A tryptophan on a β-strand marks this site, among several other aromatic side chains and a few charged ones. The target is a polysaccharide deacetylase from Candidatus Kaiserbacteria, possibly a single domain of it, and the binder is a nanobody of 120 residues. Every structure and binding effect described here is a computer prediction, with nothing measured.

Target sequence: MNSKGNYPNPKNSIKMIGSGKPAHLFGGKIPVTFGATYGFRAYTDSQSLSSGEVGFYIDEYDQGGNWISGKWLGGFTNKNVIDKAYAFTPTLESVKSIALQVYMTASSRGHVFIDNIEFFSR

Starting nanobody: QVQLQESGGGLVQPGGSLRLSCAASGSIPIHGIMGWYRQTPGNQRELVATISFVDRTYYADSLKGRFTISRENAENTVYLQMNSLKPEDTAIYYCKYSNNSVNSPDYEYWGQGTQVTVSS

Structure prediction before any mutation:
């Protein structure tokens, strides 16, 4: 299963810039089935991150589109370049859709590039 | 080991307000979900509100508009602002932490609770 909705254009990287306030990039909702395993892959360049954290979160929504839970996939607090896949399963049976969030903490300074975001099922 | 300490409970008249606080200490995993639950005698704990590390919030439907959950930017304290209190809100209020991360087993921790009494 390929990326859906408002995920970044693969021709351009996302740049997340530390500003002293939290920063969010929200992906589109993707339907999921409880008990199935899903994945997210991204190339992340945090070599210009001087403090704080940038990472990936799965927002989880019920049938009515209400946020009910979420999962932290992982983050970067140090300078690194990594191409990594993250696997997860929905937290609760009532989770009917998910969306990727890229989150940058208020304490973050510098910037992070994120590229080649792909969603898949197994 | 994580410890959660609630404060701010007490006796209040109907229509009044209280602000509950929950301070987390120890080596808390910062990426989890914190929340408030309440319990009356003979009943299960019921969800009041939750807030995630990334500032997503959820409220029980019956409490929307009267209660507001928030957290400090330093991320080890959460608050529950309770307005327009009714006798039905009388309960023990518990703070909960849930470690919702793909990189570690799920854990949850509960505080000892703080009594809120709304006297008619």

Residues are numbered sequentially along each chain, without an antibody numbering scheme. Each variant is made from the best design so far, called the working design, and compared with it.

## Binder His31

The first variant has valine in place of His31, a CDR1 residue that hydrogen-bonds to the target's Glu53 and lies against both that glutamate and Trp72. From what the model says, the mutation likely diminishes binding greatly, and the starting sequence remains the working design.

No reliable bound structure emerges. Valine has neither a polar group for the carboxylate nor a flat ring for the indole, so it probably fails at both of histidine's jobs.

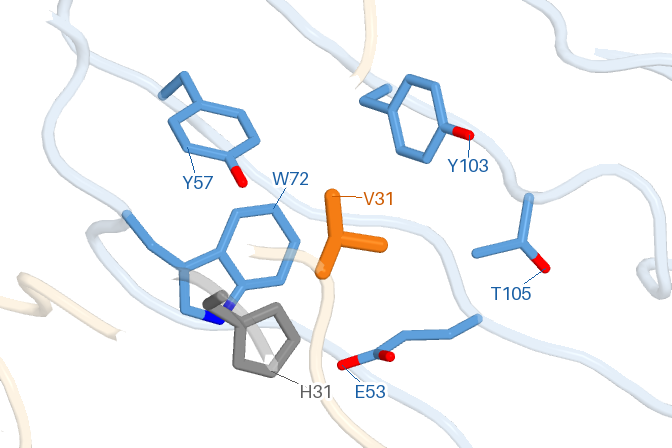
Valine in place of binder His31, with the old side chain gray, the new one orange and target residues, including Glu53 and Trp72, blue. Throughout, dashed lines are the polar contacts of just the one model drawn; the discussion ignores those that don't recur across predictions.

## Binder Phe53 and Ser101

Isoleucine goes in place of Phe53 in CDR2, and alanine in place of Ser101 in CDR3. The phenylalanine rests against the target's Trp72, Tyr103 and Thr105, while the serine only grazes Trp72. The predicted interaction loses much of its strength against the working design, and the pair is dropped.

The model cannot place this variant with confidence. Losing a ring between aromatic neighbours is the likelier cause, though the two mutations are not separated.

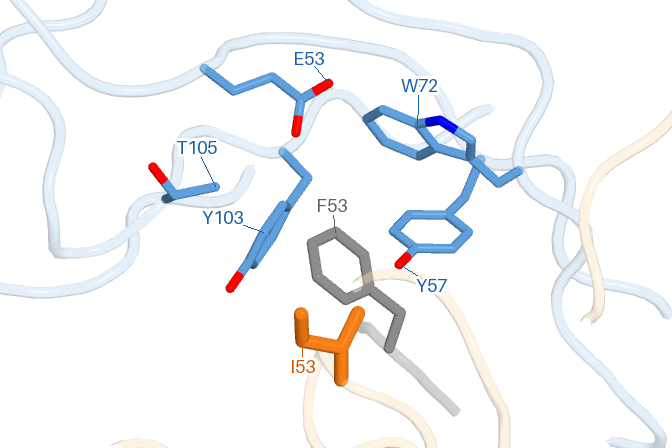
Isoleucine in place of binder Phe53, near the target's Trp72, Tyr103 and Thr105.

## Binder Phe53

Here the only mutation is tryptophan in place of Phe53, the ring that meets the target's Trp72, Tyr103 and Thr105. Given this change, the variant is expected to fall short of the working design, so phenylalanine stays.

Again there is no dependable pose to inspect. Aromatic character alone appears insufficient, and the larger indole may not fit the space that suits a phenyl ring.

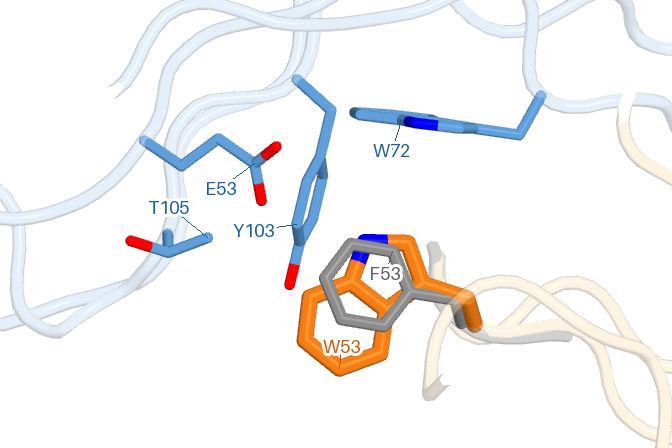
Tryptophan in place of binder Phe53, with the target's Glu53, Trp72, Tyr103 and Thr105.

## Binder Tyr58 and Asn100

This variant carries asparagine in place of Tyr58 in CDR2 and aspartate in place of Asn100 in CDR3. The tyrosine covers the target's Trp67 and Ile68. Asn100 hydrogen-bonds to the target's Ser69 and the backbone of Gly70, and pairs backbone to backbone with Trp72. Per the model, binding moves upward, and both mutations enter the working design.

Asn58 only brushes Trp67. Asp100 keeps the backbone pairing but trades its other hydrogen bonds for one to the target's Tyr57, while the binder's Asp55 gains one to the target's Tyr103. Carboxylates are good acceptors for tyrosine hydroxyls, which may explain the gain, but neither mutation can be credited alone.

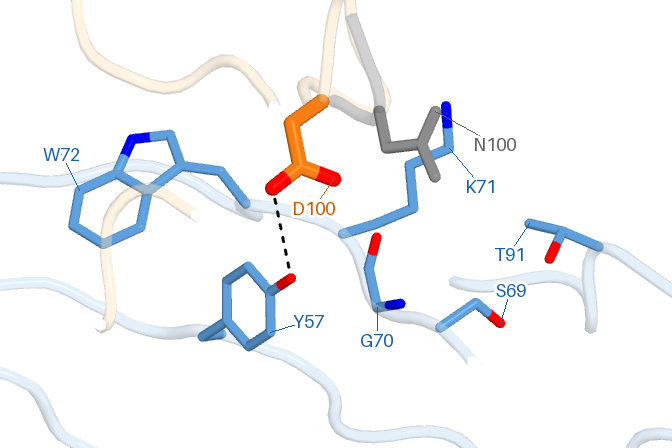
Aspartate in place of binder Asn100, among the target's Tyr57, Ser69, Gly70 and Trp72.

## Binder Val102

Next comes alanine in place of Val102 in CDR3. The valine touches the target's Lys71, Leu73 and Phe88, and its backbone hydrogen-bonds to that of Trp72. Computed for this mutation: essentially unaltered binding. The working design keeps valine.

Alanine retains the backbone bond and the contact with Leu73. The main chain seems to matter more here than the packing that is lost.

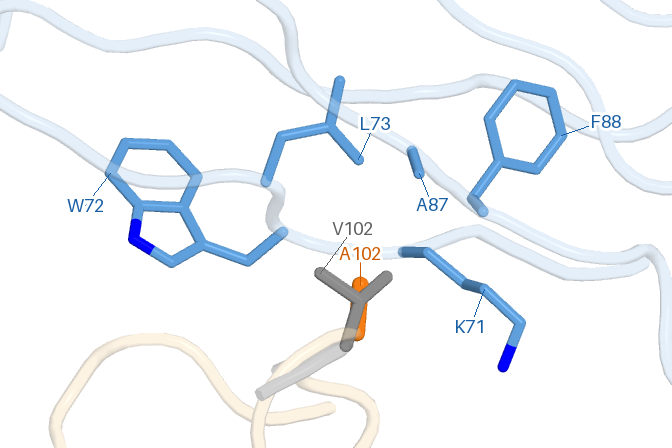
Alanine in place of binder Val102, beside the target's Lys71, Trp72, Leu73 and Phe88.

## Binder Arg56

The mutation is glutamate in place of Arg56, a CDR2 residue that forms a salt bridge with the target's Asp59, hydrogen-bonds to Tyr61 and lies along Trp67. From what the model says, it likely diminishes binding severely, and it is set aside.

No trustworthy complex is predicted. Reversing the charge removes the salt bridge and would bring two carboxylates together, a plausible reason for so large a loss.

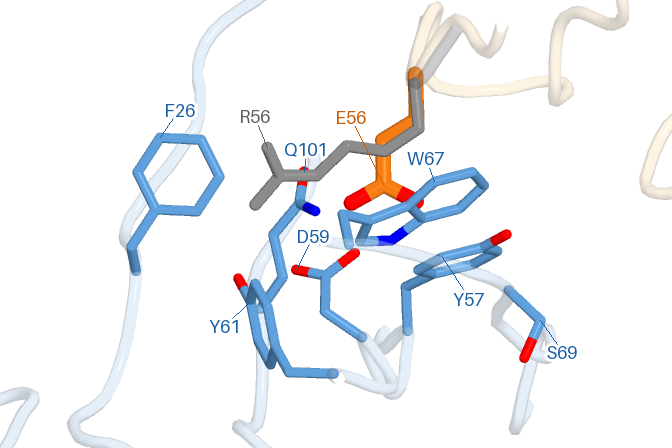
Glutamate in place of binder Arg56, laid onto the earlier design's pose near the target's Asp59, Tyr61 and Trp67.

## Binder Val102 again

This variant has isoleucine in place of Val102, which pairs with the backbone of the target's Trp72 and contacts Lys71, Leu73 and Phe88. The modelled interaction keeps about the strength of the working design, which stays unchanged.

Isoleucine preserves the backbone bond and meets Leu73 and Phe88. Together with the alanine result, this suggests that modest changes in aliphatic size matter little here.

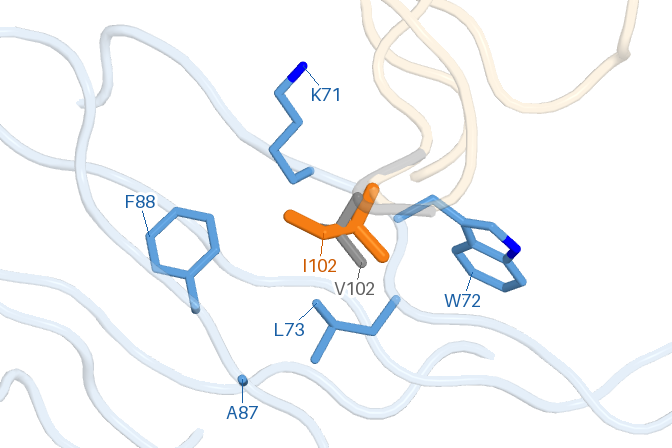
Isoleucine in place of binder Val102, beside the target's Trp72, Leu73 and Phe88.

## Binder Ile30

Lysine goes in place of Ile30, a CDR1 residue that makes only glancing contact with the target's Glu53. Given this mutation, the variant is expected to surpass the working design in binding, and it takes over that role.

Lys30 forms a salt bridge with Glu53, offering the acid a partner that a hydrocarbon side chain cannot. In the binder's CDR3, Ser101 also settles against the target's Trp72, and Asn103 hydrogen-bonds to the backbone of the target's Leu73. The charge pairing is the most direct explanation.

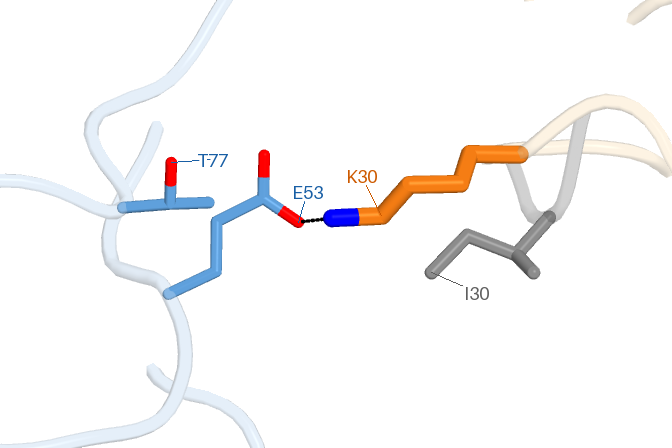
Lysine in place of binder Ile30, with the target's Glu53 and Thr77.

## Binder Phe53 and Ser101 again

This variant combines alanine in place of Phe53 with phenylalanine in place of Ser101. Both old residues touch the target's Trp72, and Phe53 also reaches Tyr103 and Thr105. Per the model, binding moves sharply downward, and neither mutation is kept.

The model finds no convincing pose. A ring added in CDR3 does not appear to replace the one removed from CDR2, and it may cause crowding of its own.

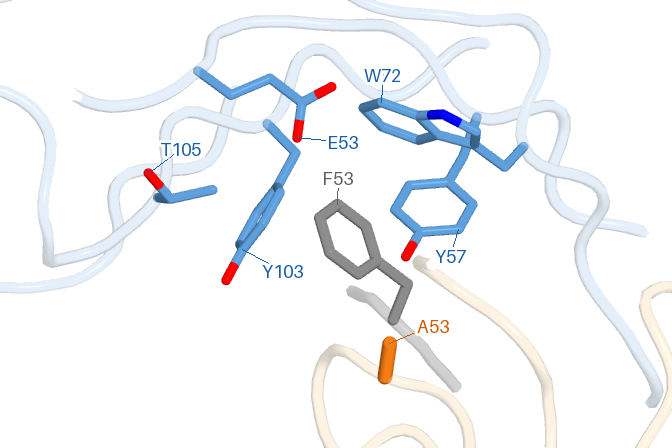
Alanine in place of binder Phe53, near the target's Trp72, Tyr103 and Thr105.

## Binder Val54

The mutation is threonine in place of Val54, which sits in CDR2 among the target's Tyr57, Trp72, Gln101 and Tyr103. Computed for this variant: weaker binding. Valine is retained.

Threonine gains a hydrogen bond to Gln101 but loses touch with Trp72. The binder's Asp55 and Asp100 lose their bonds to the target's tyrosines, and its Ser101 leaves Trp72, although its Ile33 and Ser52 pick up some packing. Threonine is nearly valine's shape, so this largely aromatic pocket probably prefers a methyl group to a hydroxyl.

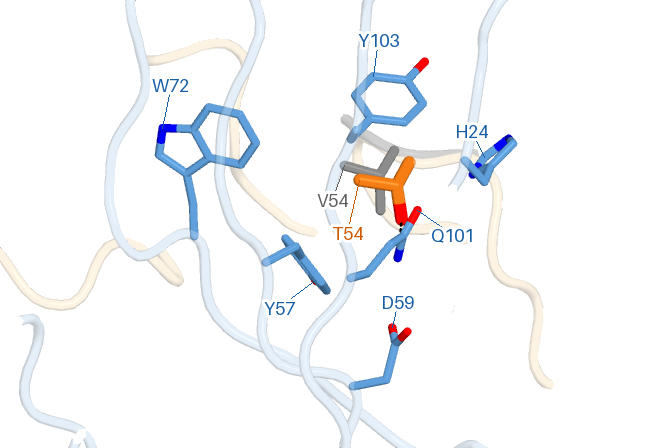
Threonine in place of binder Val54, surrounded by the target's Tyr57, Trp72, Gln101 and Tyr103.

## Binder Ser52 and Ser101

Alanine goes in place of Ser52 in CDR2, and aspartate in place of Ser101 in CDR3. Ser52 skims the target's Tyr57, and Ser101 rests on Trp72. From what the model says, the pair likely enhances binding, and both are carried forward.

Ala52 leans on the target's Trp67, and Asp101 stays against Trp72. The binder's Arg56 gains packing with the target's Phe26 and Asp59, while its His31 loses a hydrogen bond to Trp72. CDR2 may be seating more snugly, but the contacts do not show which mutation is responsible.

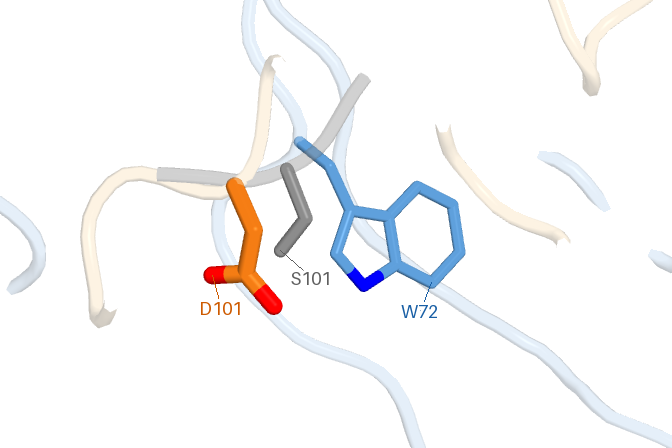
Aspartate in place of binder Ser101, next to the target's Trp72.

## Binder Lys30

This variant has tyrosine in place of Lys30, the salt-bridge partner of the target's Glu53. The computed interaction loses strength against the working design, so lysine stays.

Tyrosine hydrogen-bonds to Glu53 and lies against it and the target's Tyr103 and Thr105. However, the binder's His31 loses its bond to Glu53, and the packing of its Phe53 and Val54 shifts, with Phe53 leaving Thr105. The added surface apparently does not repay the lost charge pair and the disturbed neighbours.

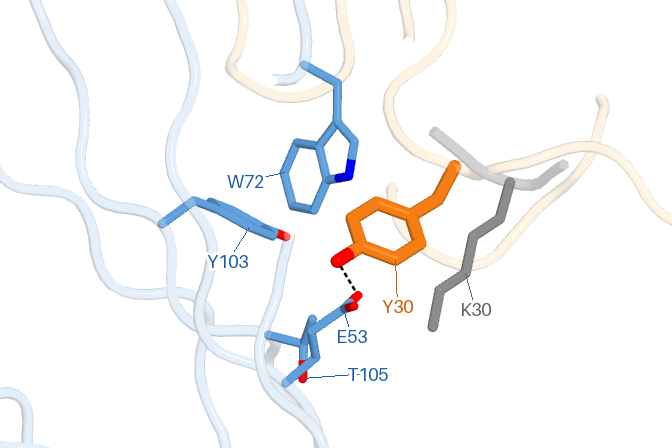
Tyrosine in place of binder Lys30, near the target's Glu53, Tyr103 and Thr105.

## Binder Ile33 and Arg56

The mutations are leucine in place of Ile33 in CDR1 and tyrosine in place of Arg56. Ile33 lightly touches the target's Tyr57, Ser69 and Gly70, whereas Arg56 engages Phe26, Asp59, Tyr61 and Trp67. Given both changes, the variant is expected to fall far short of the working design and is discarded.

Its placement on the target is uncertain. Tyrosine cannot form the salt bridge with Asp59, which fits the earlier glutamate result, though leucine may share the blame.

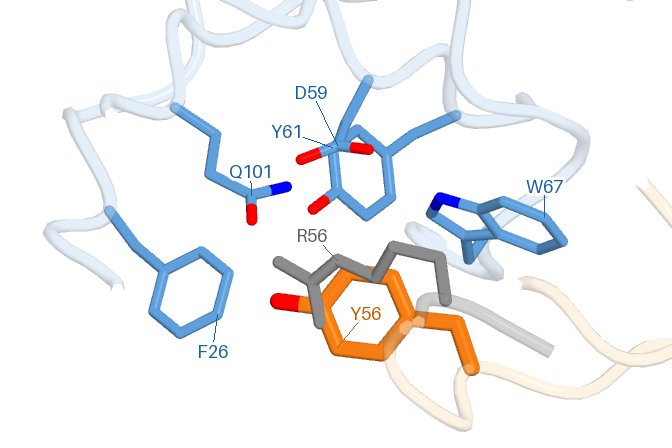
Tyrosine in place of binder Arg56, with the target's Phe26, Asp59, Tyr61 and Trp67.

## Binder Ile33 and Val54

Here phenylalanine goes in place of Ile33, and leucine in place of Val54. The isoleucine is marginal to the interface, while the valine nestles among the target's Tyr57, Trp72, Gln101 and Tyr103. Per the model, binding moves steeply downward, and the working design stands.

Phe33 reaches the target's Trp67, Ser69 and Gly70, but Leu54 keeps only the tyrosines. The binder's Phe53, Asp55 and Arg56 all give up contacts, although its His31 regains a bond to Trp72. Extra bulk at either position could be pushing CDR2 out of its seat.

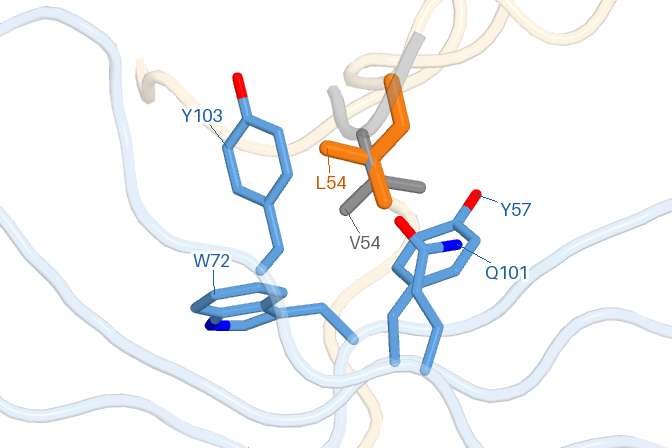
Leucine in place of binder Val54, among the target's Tyr57, Trp72, Gln101 and Tyr103.

## Binder Thr57

This variant has lysine in place of Thr57, a CDR2 residue at the fringe of the target's Trp67. Computed for this mutation: practically unaltered binding. It is not adopted.

Lysine makes the same faint contact and finds no acidic partner, which probably leaves its charge with little to contribute.

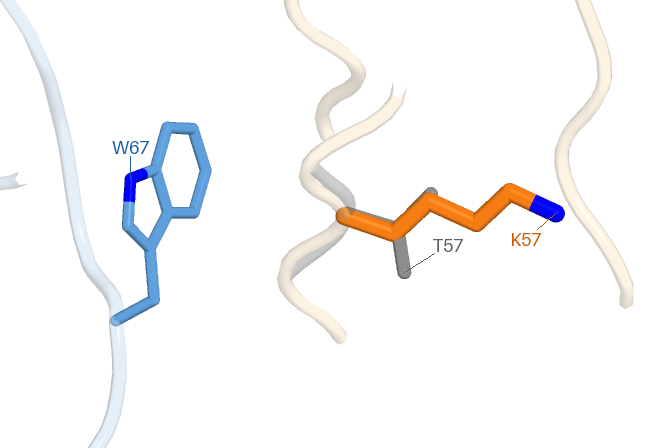
Lysine in place of binder Thr57, near the target's Trp67.

## Binder Asp100 and Val102

Glutamine goes in place of Asp100, and tryptophan in place of Val102. Both old residues pair with the backbone of the target's Trp72; the aspartate also hydrogen-bonds to Tyr57, and the valine touches Lys71 and Leu73. From what the model says, the pair likely diminishes binding greatly, and it is left behind.

The backbone bonds survive, and Trp102 spreads over the target's Leu73, Ala87 and Phe88, hydrogen-bonding to the Ala87 backbone. The binder's Asp106 also gains a salt bridge with the target's Lys71. Yet the bond to Tyr57 disappears and the binder's Asp101 leaves Trp72. Those losses may outweigh the gains, but the contacts do not fully explain so large a drop.

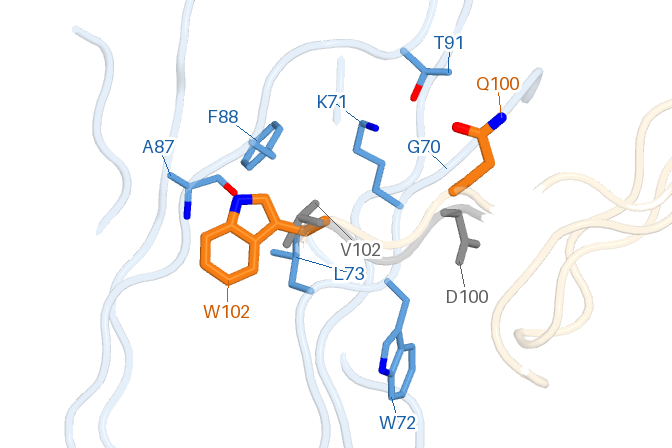
Tryptophan in place of binder Val102 and glutamine in place of Asp100, along the target's Lys71, Trp72, Leu73, Ala87 and Phe88.

## Binder Phe53 and Asn58

This variant has leucine in place of Phe53 and serine in place of Asn58. The phenylalanine contacts the target's Trp72, Tyr103 and Thr105, and the asparagine now rests on Trp67. The predicted interaction loses a great deal of strength against the working design, and both mutations are dropped.

Ser58 stays on Trp67 and hydrogen-bonds to its backbone, but Leu53 hardly reaches Tyr103. The binder's Lys30 and His31 lose their bonds to the target's Glu53, and its Asp55 trades the bond to Tyr103 for contact with His24. The phenyl ring may help hold these neighbours in position, though serine's part is not isolated.

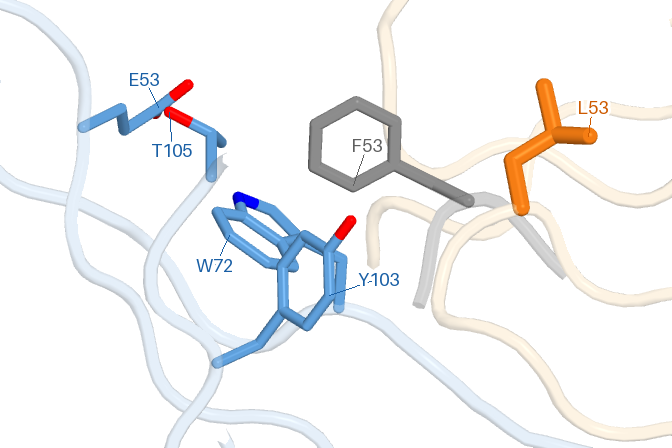
Leucine in place of binder Phe53, with the target's Glu53, Trp72, Tyr103 and Thr105.

## The final design and the site's preferences

The best design overall carries lysine in place of Ile30, alanine in place of Ser52, asparagine in place of Tyr58, and aspartates in place of Asn100 and Ser101. It is predicted to bind far better than the start, with a confidently modelled interface.

Final nanobody: QVQLQESGGGLVQPGGSLRLSCAASGSIPKHGIMGWYRQTPGNQRELVATIAFVDRTNYADSLKGRFTISRENAENTVYLQMNSLKPEDTAIYYCKYSNDDVNSPDYEYWGQGTQVTVSS

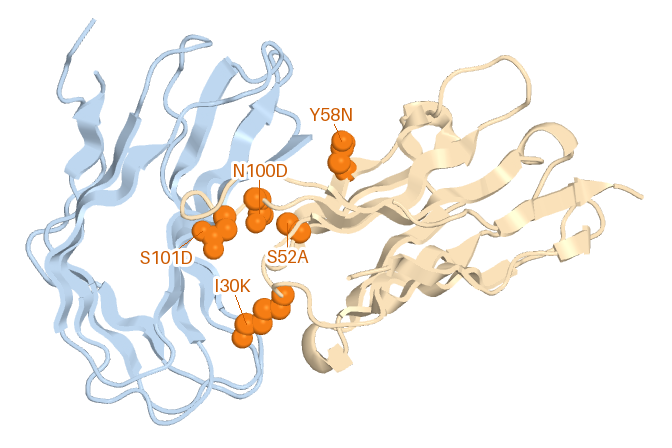
The whole final complex, with the target pale blue, the binder pale orange and the side chains that differ from the start as orange spheres.

The predictions favor a binder that surrounds the target's Trp72 with all three CDRs. In CDR2, they favor phenylalanine at position 53 against the target's Trp72 and Tyr103, a compact nonpolar valine at 54, and arginine at 56 facing the target's Asp59. In CDR1, the preferred partners for the target's Glu53 are a positive charge at 30 and histidine at 31.

CDR3 pairs with the backbone of the target's Trp72 through positions 100 and 102, and alanine, valine or isoleucine serves about equally at 102. The binder's Asp55 and Asp100 accept hydrogen bonds from the target's Tyr103 and Tyr57. Ala52, Asn58, Asp100 and Asp101 are worth keeping in the binder, though each is supported only as part of a pair.

The predictions argue against replacing the binder's His31, Phe53 or Arg56, putting an acid opposite the target's Asp59, or adding a hydroxyl at binder position 54. They also give no support to adding bulk for the sake of more contact: larger rings at binder positions 30, 33 and 102 all touch new surface, yet each belongs to a variant expected to bind more weakly.